# Designing a Minibinder against a Nitroreductase Domain

## The target and its site

The target was a nitroreductase domain-containing protein from Pseudomonadota; the sequence used may be one domain of it. Enzymes of this family typically use a flavin cofactor to reduce nitro compounds.

Target sequence: MVDVTDAVLSRRSIRSFLNKPVESSLIKELLEKSSYAPSGGNLQPWKIFVINNNTMEEFLEFQKNWSEGDIPEYPIYPEKLKEPYRTSRFEVGEQIYAAIEISREDKNARLNQMLKNFEFFGAPCGLFCFVDRQMNLPQWSDLGMFLQTFMLLAQESNLDTCGQESWALKQNMISKFFEVDTDLMLFCGIAIGYKDPDDPINNFKRTRRPIDEWAYFKEKK

The site combined two kinds of surface. Loops contributed Asp70, Ile71, Pro72, Pro75, Ile76, Tyr77, Pro78 and Glu79, with Arg104 to Asp106 further along. Helices contributed a basic stretch, with Arg86, Arg89, Lys107 and Arg110, and a greasy one, with Leu111, Met114, Leu115, Phe118 and Leu169. A binder therefore had to offer acids and polar groups in some places and hydrophobic side chains in others.

The binder was an 89-residue helical minibinder.

Starting binder sequence: MTKEEIRKALLKGFSAHLSFLYDALGEDEVDEIIDQVVDDVAEYLDDNDDFDDLDDEELLKKIAENDPDVADFILESIANRVEELREEQ

A model of the two together, with the target as the first chain:
């Protein structure tokens, strides 16, 4: 049995998956439990669309044949990313490429690795989280709590995940594939499957900033 | 309209697309691609009669807001410059 601490510490963004199928009943169970994530006013603003197994092949073929333009409805990062966030983003990218031995000079290999986002990194299952365009920043935060709850529950079931904001670049294609209500905006996707434990892209050291850089306690002497 | 104004509008309107390229290619390579795309856009707007009735502010707004009138050209320009870089490997 995995407790909450074990799930939090063991969950990581997995970027290489085995071909092992994921049971749709397991995904449904994890989603139902995840609906107990908190939300302001209990609005439960998440709308979830799932691709699994043979539907994944259909989705990837649909994407391959998609020829129309596609524009995200929100910026994924600020135009000018300040420190320490700019350095953090740069360092994790270099850690990933170092783990799979792709030098900075090998631009083709780096681009090919980036493009694996659009194949869910080989995962057999994926989900997309949509939100009504009426919603504001607090509801976007509620989406994050739901999705993290899902990823922790997946970890408890020995299922691996990768959150993917890159799918925002494909919103029109994804909306057309699922025939999504035009009131809904794509927020992100999650790759879902069983990790390849031998792929070094899944095993590089993760870092976190020291607590005194982001948590401040106001206390009397 | 200056190239710096076009660049600023591109960074605003296409930040998500360029952001993913920054992760793979690094700042210097992406900055060069952006400079090339700025030139492509300036030429496109000058050569296309559909834009003759719009002032600079209107055109810059279209770029910054991903307006369909310009978005497909800009995305294609970015893709072409990335493909040129890949072919140089």
């Amino acid at each position: 049995m995995v407790d909450v601490t074990d799930a939090v510490l063991s969950r990581r963004s997995i970027r290489s998956f085995l071909n092992k199928p994921v049971e749709s009943s397991l995904i449904k169970e994890l989603l139902e439990k995840s609906s107990y994530a908190p939300s302001g006013g209990n609005l439960q603003p998440w709308k979830i669309f799932v691709i699994n197994n043979n539907t994944m092949e259909e989705f990837l073929e649909f994407q391959k044949n998609w020829s129309e333009g596609d524009i995200p409805e929100y910026p994924i990062y600020p135009e000018k990313l300040k420190e320490p966030y700019r350095t953090s983003r740069f360092e994790v990218g270099e850690q990933i490429y170092a783990a799979i031995e792709i030098s900075r000079e090998d631009k083709n290999a780096r681009l090919n690795q980036m493009l694996k986002n659009f194949e869910f990194f080989g995962a057999p299952c994926g989900l997309f989280c949509f939100v009504d365009r009426q919603m504001n920043l607090p509801q976007w935060s509620d989406l994050g709590m739901f999705l993290q709850t899902f990823m922790l529950l997946a970890q408890e079931s020995n299922l691996d995940t990768c959150g993917q904001e890159s799918w925002a670049l494909k919103q029109n294609m994804i909306s057309k594939f699922f025939e999504v209500d035009t009131d809904l905006m794509l927020f992100c996707g999650i790759a879902i499957g069983y990790k390849d434990p031998d792929d070094p892209i899944n095993n590089f050291k993760r870092t976190r900033r020291p607590i005194d850089e982001w948590a401040y306690f106001k206390e009397k002497k | 309209m200056t190239k710096e104004e076009i660049r600023k509008a591109l960074l605003k309107g296409f930040s998500a697309h360029l952001s993913f390229l920054y992760d793979a290619l690094g700042e210097d390579e992406v900055d060069e691609i952006i400079d090339q795309v700025v030139d492509d856009v300036a030429e496109y707007l000058d050569d296309n009669d559909d834009f003759d009735d719009l002032d600079d502010e209107e055109l810059l707004k279209k770029i910054a807001e991903n307006d369909p009138d310009v978005a497909d050209f800009i995305l294609e320009s970015i893709a072409n410059r990335v493909e040129e870089l890949r072919e140089e490997q």

Its first helix supplied most of the contacts, helped by the start of helix 2 and the end of helix 4. Every structure, and every effect on binding described here, came from a structure prediction model's assessment of the interface; nothing was measured. Each mutant was compared with the parent, the best design up to that point.

## Lys12Arg, Phe20Tyr and Ala24Gly

All three changes fell in binder helix 1. In the parent, Lys12 lay against target Glu79 and bonded to it through its backbone. Phe20 sat among target Met114, Ser166 and Leu169, and Ala24 against Arg110, Leu111 and Met114.

Binding of the target by this binder after the three changes was predicted to deteriorate severely, so the parent was kept. The model could not place the mutant reliably, so there were no new contacts to read. One possible reason is that Tyr20 brought a polar hydroxyl into a largely hydrophobic pocket, but the changes were not separated.

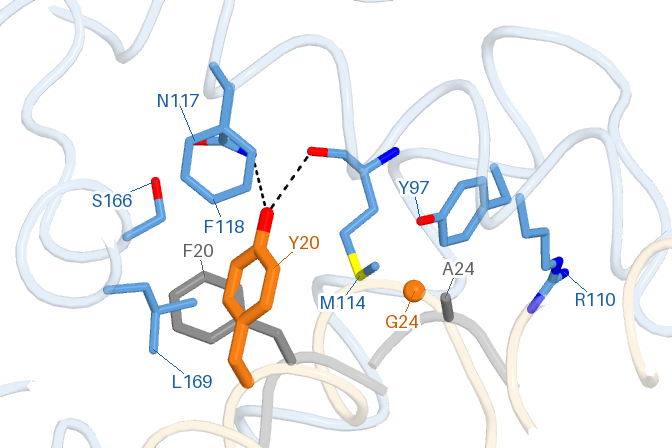
Close-up of Phe20Tyr and Ala24Gly, with the old side chains in gray, the new ones in orange and target residues in blue, including Tyr97, Arg110, Met114, Phe118 and Leu169. Each close-up shows one of several predicted models, with close polar atoms joined by dashes; the text follows the consensus of the predictions, so the two can differ.

## Glu27Ser

Glu27 stood at the start of binder helix 2, where it formed a salt bridge with target Arg86.

Once Glu27Ser was in the sequence, predicted affinity was lower, and the parent stayed in place. Ser27 made no lasting contact with the target, and binder Arg86 lost its backbone hydrogen bond to target Asn108. The likely reason is charge: serine is short and neutral, so it could not replace the acid opposite an arginine.

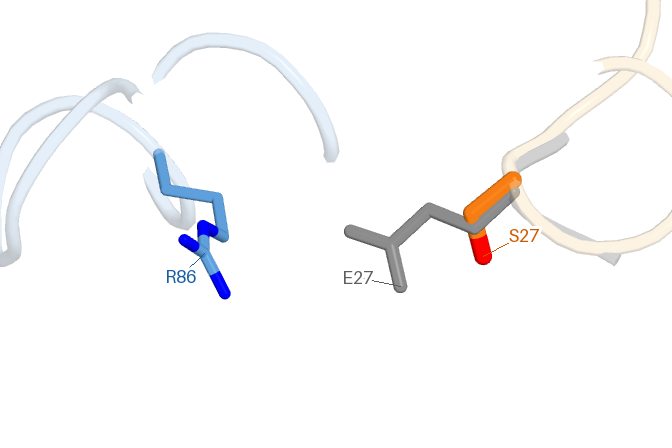
Close-up of Glu27Ser, with target Arg86 drawn.

## Asp50Leu

Asp50 was in a binder loop and had no steady contact with the target.

Following Asp50Leu, the complex with the target was predicted to be about equally stable, and the parent was retained. Leu50 did not reach the target either. A residue away from the interface would be expected to have little direct influence on binding, which fits this result.

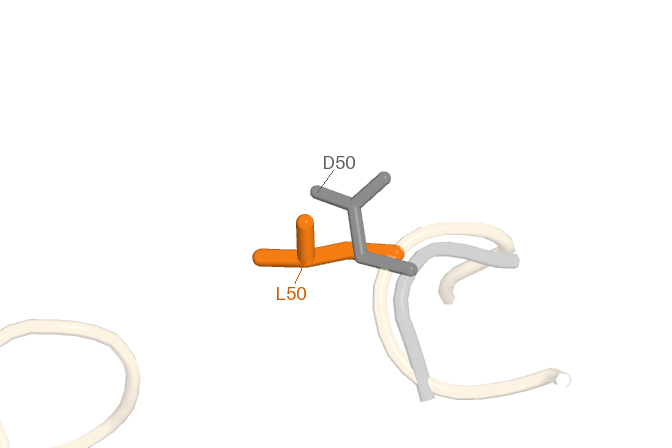
Close-up of Asp50Leu, with no target residue close enough to be drawn.

## Tyr22Gln

Tyr22 belonged to binder helix 1, yet it made no steady contact with the target.

With Tyr22Gln engineered into this binder, the target was predicted to find it a tighter partner, and the mutant became the new parent. Gln22 made only a light contact with target Arg89. A polar amide plausibly suits a charged arginine, but so small a contact does not fully explain the gain.

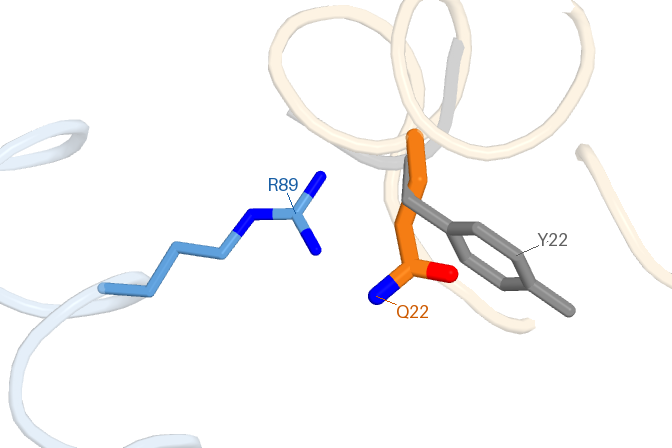
Close-up of Tyr22Gln, with target Arg89 drawn.

## Leu11Gly

Leu11, in binder helix 1, grazed target Glu79 at the edge of the interface.

Binding of the target by this binder after Leu11Gly was predicted to remain comparable, and the parent was kept. Gly11 still grazed Glu79. Leucine's hydrophobic side chain probably gained little beside an acid, so removing it cost little.

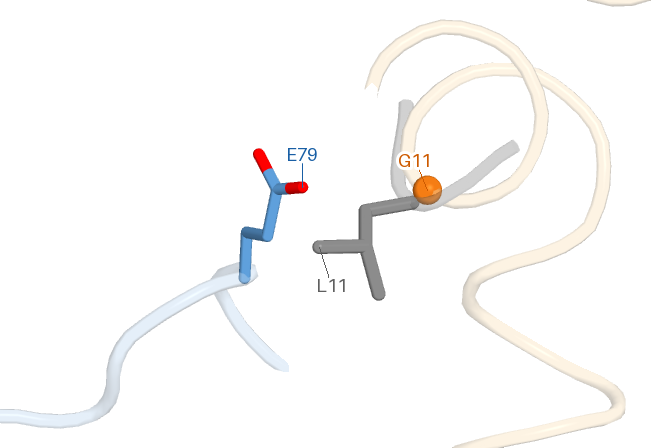
Close-up of Leu11Gly, with target Glu79 drawn.

## Ser15Asn

Ser15, also in helix 1, touched target Pro75 only lightly.

Once Ser15Asn was in the sequence, predicted affinity was about unchanged, and the parent stayed. Asn15 settled against Pro75, and its side chain hydrogen-bonded to the backbone of target Ile76 and Tyr77. Elsewhere, however, the side chains of binder His17 and Ser19 lost their hydrogen bonds to Asp70 and Arg89. The new bonds may have been offset by those losses.

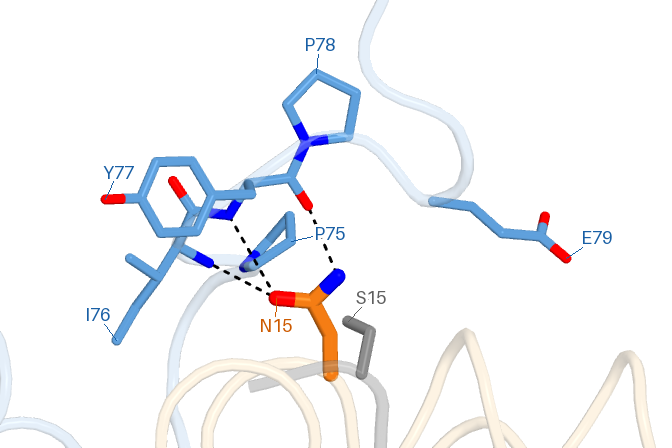
Close-up of Ser15Asn, with target Pro75, Ile76, Tyr77, Pro78 and Glu79 drawn.

## Ala16Ile, Leu85Lys and Arg86Tyr

These changes spanned two binder helices. Ala16, in helix 1, nestled against target Pro72 and Ile76. Leu85, in helix 4, covered target Lys107, while its neighbor Arg86 hydrogen-bonded to target Asn108 and Asn112.

Following the three changes, the complex with the target was predicted to be far less stable, and the parent was retained. The mutant had no dependable placement, so its contacts could not be interpreted. Lys85 would have set one positive charge near another, Lys107, which is a plausible contributor, though no single change can be blamed.

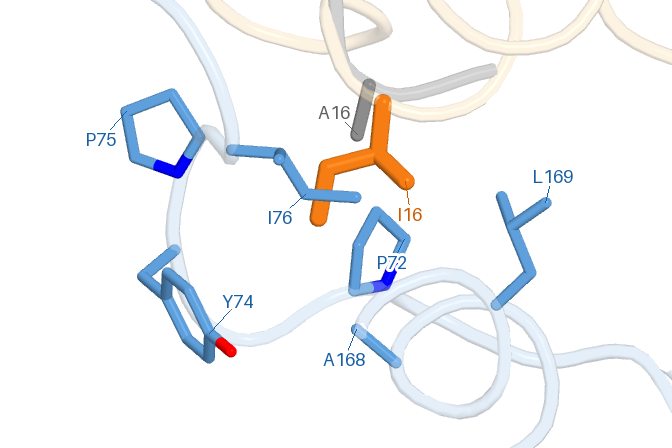
Close-up of Ala16Ile, with target Pro72, Tyr74, Pro75, Ile76, Ala168 and Leu169 drawn.

## Leu11Ile, Ala16Val and Ala24Phe

All three were in binder helix 1. Leu11 grazed target Glu79, Ala16 rested on Pro72 and Ile76, and Ala24 fitted against Arg110, Leu111 and Met114.

With these changes engineered into this binder, the target was predicted to find it a much looser partner, so the parent did not change. Again the model gave no trustworthy arrangement. Phenylalanine is much larger than alanine and may not have fitted at position 24, but the mutant did not test that change alone.

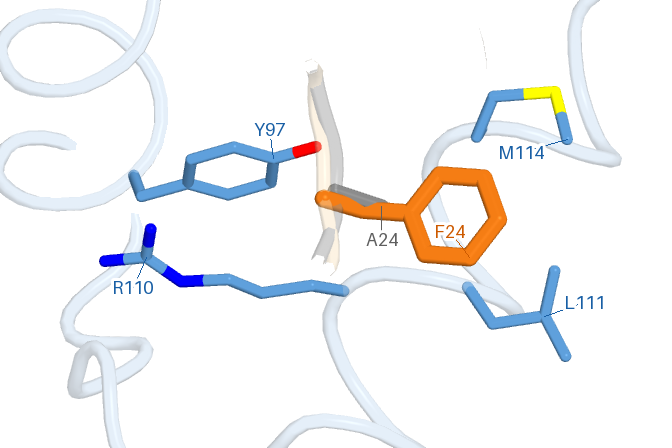
Close-up of Ala24Phe, with target Tyr97, Arg110, Leu111 and Met114 drawn.

## Val82Ile

Val82, in binder helix 4, made slight contact with target Leu111.

Binding of the target by this binder after Val82Ile was predicted to remain comparable, and the parent was kept. Ile82 touched Leu111 just as slightly. The two side chains are both hydrophobic and differ by a single carbon, so a small effect is unsurprising.

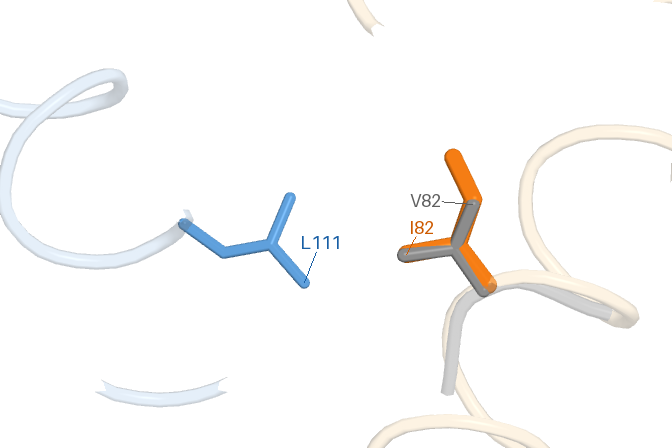
Close-up of Val82Ile, with target Leu111 drawn.

## Ser15Asn, Asp46Glu and Leu85Val

Ser15 lightly touched target Pro75, Asp46 in helix 2 had no steady target contact, and Leu85 in helix 4 lay against target Lys107.

Once these changes were in the sequence, predicted affinity was higher, and the mutant became the new parent. Asn15 lightly touched Pro75, Tyr77, Pro78 and Glu79; Glu46 remained out of contact; Val85 still covered Lys107. Binder Glu29 also gained a salt bridge with Lys107, a pairing of opposite charges that may have helped. Ser15Asn alone had been about neutral, so the gain probably needed one of the other changes or the combination.

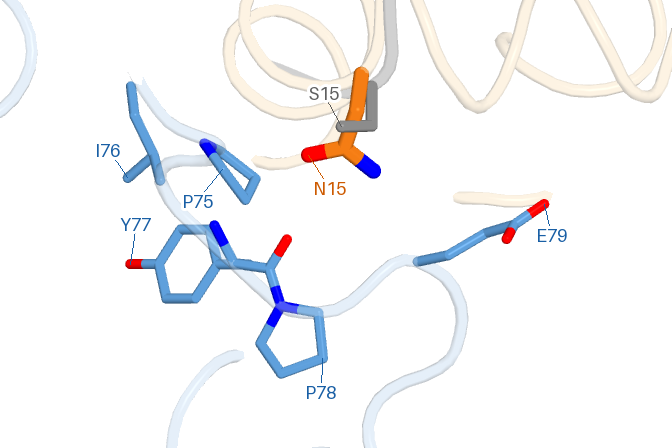
Close-up of Ser15Asn, with target Pro75, Ile76, Tyr77, Pro78 and Glu79 drawn.

## Gln89His

Gln89, at the binder's C-terminal end, lay against target Lys107 and Asn108, and its side chain hydrogen-bonded to the backbone of Lys107.

Following Gln89His, the complex with the target was predicted to be about equally stable, and the parent was retained. His89 hydrogen-bonded to the backbone of target Glu105 instead and kept its contact with Lys107. Both side chains are polar and can form hydrogen bonds, which may be why one could stand in for the other, even though binder Glu29 lost its salt bridge with Lys107.

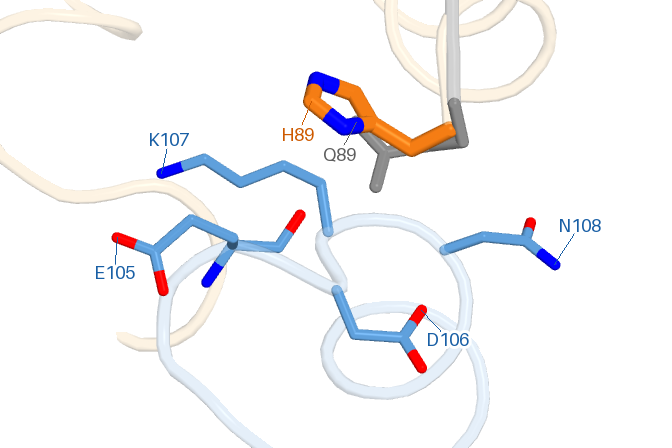
Close-up of Gln89His, with target Glu105, Asp106, Lys107 and Asn108 drawn.

## Asn15Ser, Leu25Met and Glu27Leu

Asn15 lightly touched the target loop from Pro75 to Glu79. Leu25, near the end of helix 1, covered target Lys107 and Leu111, and Glu27 formed its salt bridge with target Arg86.

With these changes engineered into this binder, the target was predicted to find it a looser partner, and the parent stayed. Ser15 kept only a light contact with Pro75, Met25 no longer covered Leu111, and Leu27 merely brushed Arg86. Loss of the charge pairing at position 27 is a likely contributor, in line with Glu27Ser, but the other changes may also have mattered.

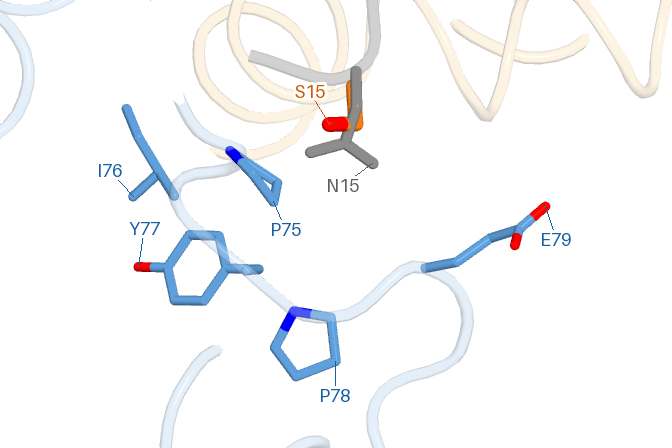
Close-up of Asn15Ser, with target Pro75, Ile76, Tyr77, Pro78 and Glu79 drawn.

## Gln22Pro, Glu29Asp and Leu75Met

Gln22 lightly touched target Arg89, Glu29 in helix 2 paired with target Lys107, and Leu75 in helix 4 rested on target Gly69.

Binding of the target by this binder after these changes was predicted to deteriorate severely, and the parent was kept. No reliable arrangement emerged. Proline commonly disrupts helices, so Pro22 in the middle of helix 1 is a reasonable suspect, though an unproven one.

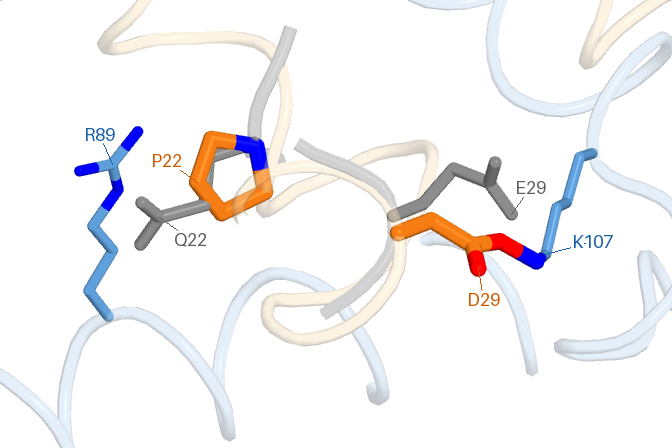
Close-up of Glu29Asp and Gln22Pro, with target Arg89 and Lys107 drawn.

## Ala16Met, Ser19Asp and Glu27Ser

Ala16 sat against target Pro72 and Ile76. Ser19 hydrogen-bonded to target Arg89 through both its backbone and its side chain, and Glu27 held target Arg86 in a salt bridge.

Once these changes were in the sequence, predicted affinity was lower, and the parent stayed. Met16 spread over more of the target, reaching Pro75, Ala168 and Leu169, and Asp19 formed a salt bridge with Arg89. Ser27 had no steady contact. The lost charge pairing at position 27 may have outweighed these additions, as Glu27Ser had been unfavorable by itself.

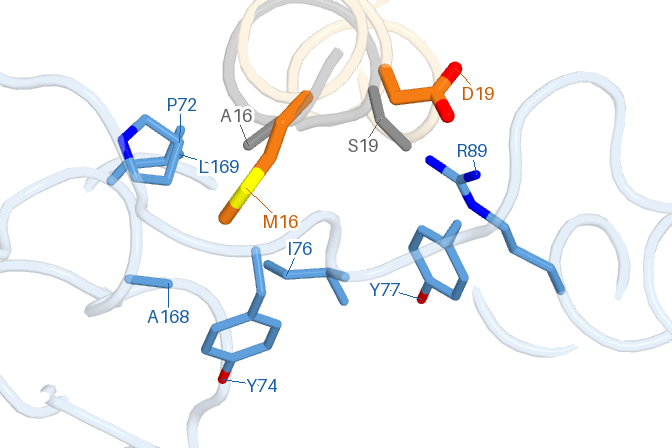
Close-up of Ala16Met and Ser19Asp, with target Pro72, Tyr74, Ile76, Tyr77, Arg89, Ala168 and Leu169 drawn.

## Ala24Glu, Asp72Asn and Leu75Ile

Ala24 lay against target Arg110, Leu111 and Met114. Asp72, in helix 4, hydrogen-bonded to the backbone of target Gly69, and Leu75 rested on that same glycine.

Following these changes, the complex with the target was predicted to be far less stable, and the parent was retained. Glu24 actually gained contact with target Tyr97, including a hydrogen bond; Asn72 kept its bond to Gly69, and Ile75 shifted to Asp70. The contacts alone do not explain so large a loss. One possibility is the cost of placing a charged side chain beside hydrophobic Leu111 and Met114.

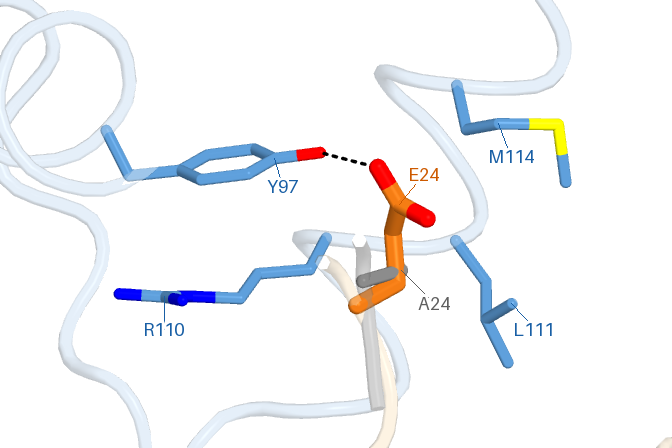
Close-up of Ala24Glu, with target Tyr97, Arg110, Leu111 and Met114 drawn.

## Phe14Tyr, His17Tyr and Val30Gly

Phe14 in helix 1 and Val30 in helix 2 had no steady target contact. His17, in helix 1, lay against target Pro72 and Leu169.

With these changes engineered into this binder, the target was predicted to find it a tighter partner, and the mutant became the new parent. Tyr17 kept both contacts, added Asp70, and hydrogen-bonded to that residue's backbone through its side chain. Tyr14 and Gly30 remained out of contact. Tyrosine's larger aromatic ring may have suited the proline and leucine better, but the three changes were not tested apart.

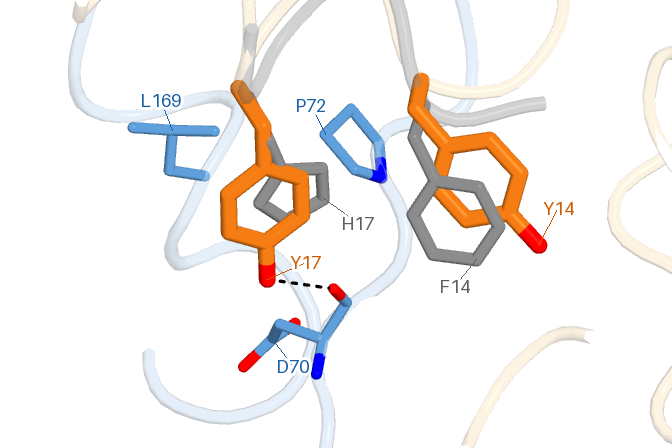
Close-up of His17Tyr and Phe14Tyr, with target Asp70, Pro72 and Leu169 drawn.

## The best design

The last mutant was the best overall, and its predicted binding was far better than that of the starting binder. It carried Tyr14, Asn15, Tyr17, Gln22, Gly30, Glu46 and Val85.

Final binder sequence: MTKEEIRKALLKGYNAYLSFLQDALGEDEGDEIIDQVVDDVAEYLEDNDDFDDLDDEELLKKIAENDPDVADFILESIANRVEEVREEQ

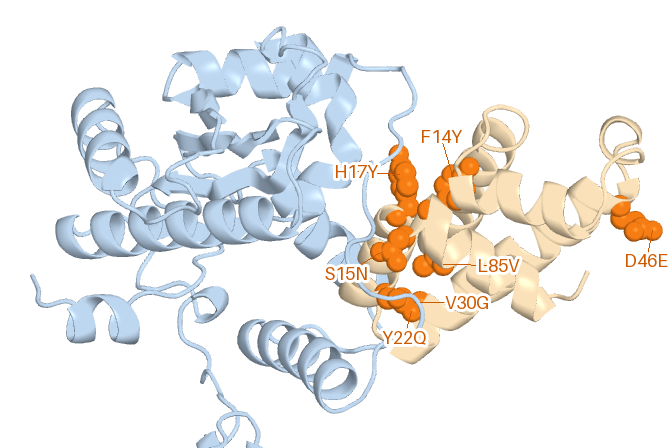
The whole final complex, with the target in pale blue, the binder in pale orange and the side chains that differ from the start as orange spheres.

## What this target wants from a binder

The predictions favored a first helix that is hydrophobic where it meets Leu111, Met114 and Leu169, and polar or acidic where it meets the arginines. Phe20 filled the greasy pocket in the final model; its only replacement, tyrosine, came in a group that fared far worse. At position 24, small alanine was the safest choice, since glycine, phenylalanine and glutamate all appeared in strongly unfavorable groups, though never alone. Alanine also remained the choice at position 16, where isoleucine, valine and methionine each came in a losing group. At position 17, an aromatic residue that can also hydrogen-bond, such as tyrosine, looked promising, but it arrived with two other changes.

The clearest charge lesson was at position 27. Glutamate facing target Arg86 was favored: serine was worse by itself, and both serine and leucine appeared in weaker groups. Near Arg89, Gln22 was preferred to tyrosine in a direct comparison, while proline there is best avoided on general helix grounds.

In helix 4, Val85 served well against Lys107, and a lysine there is a poor bet. Arg86 of the binder, which reached target Asn108 and Asn112, is worth keeping, although its replacement was never tested alone. Positions 11, 50, 82 and 89 each tolerated the one change tested alone, so they offer room for adjustment. Asn15 was about neutral alone but belonged to a favorable group, so it is a reasonable choice rather than a proven need.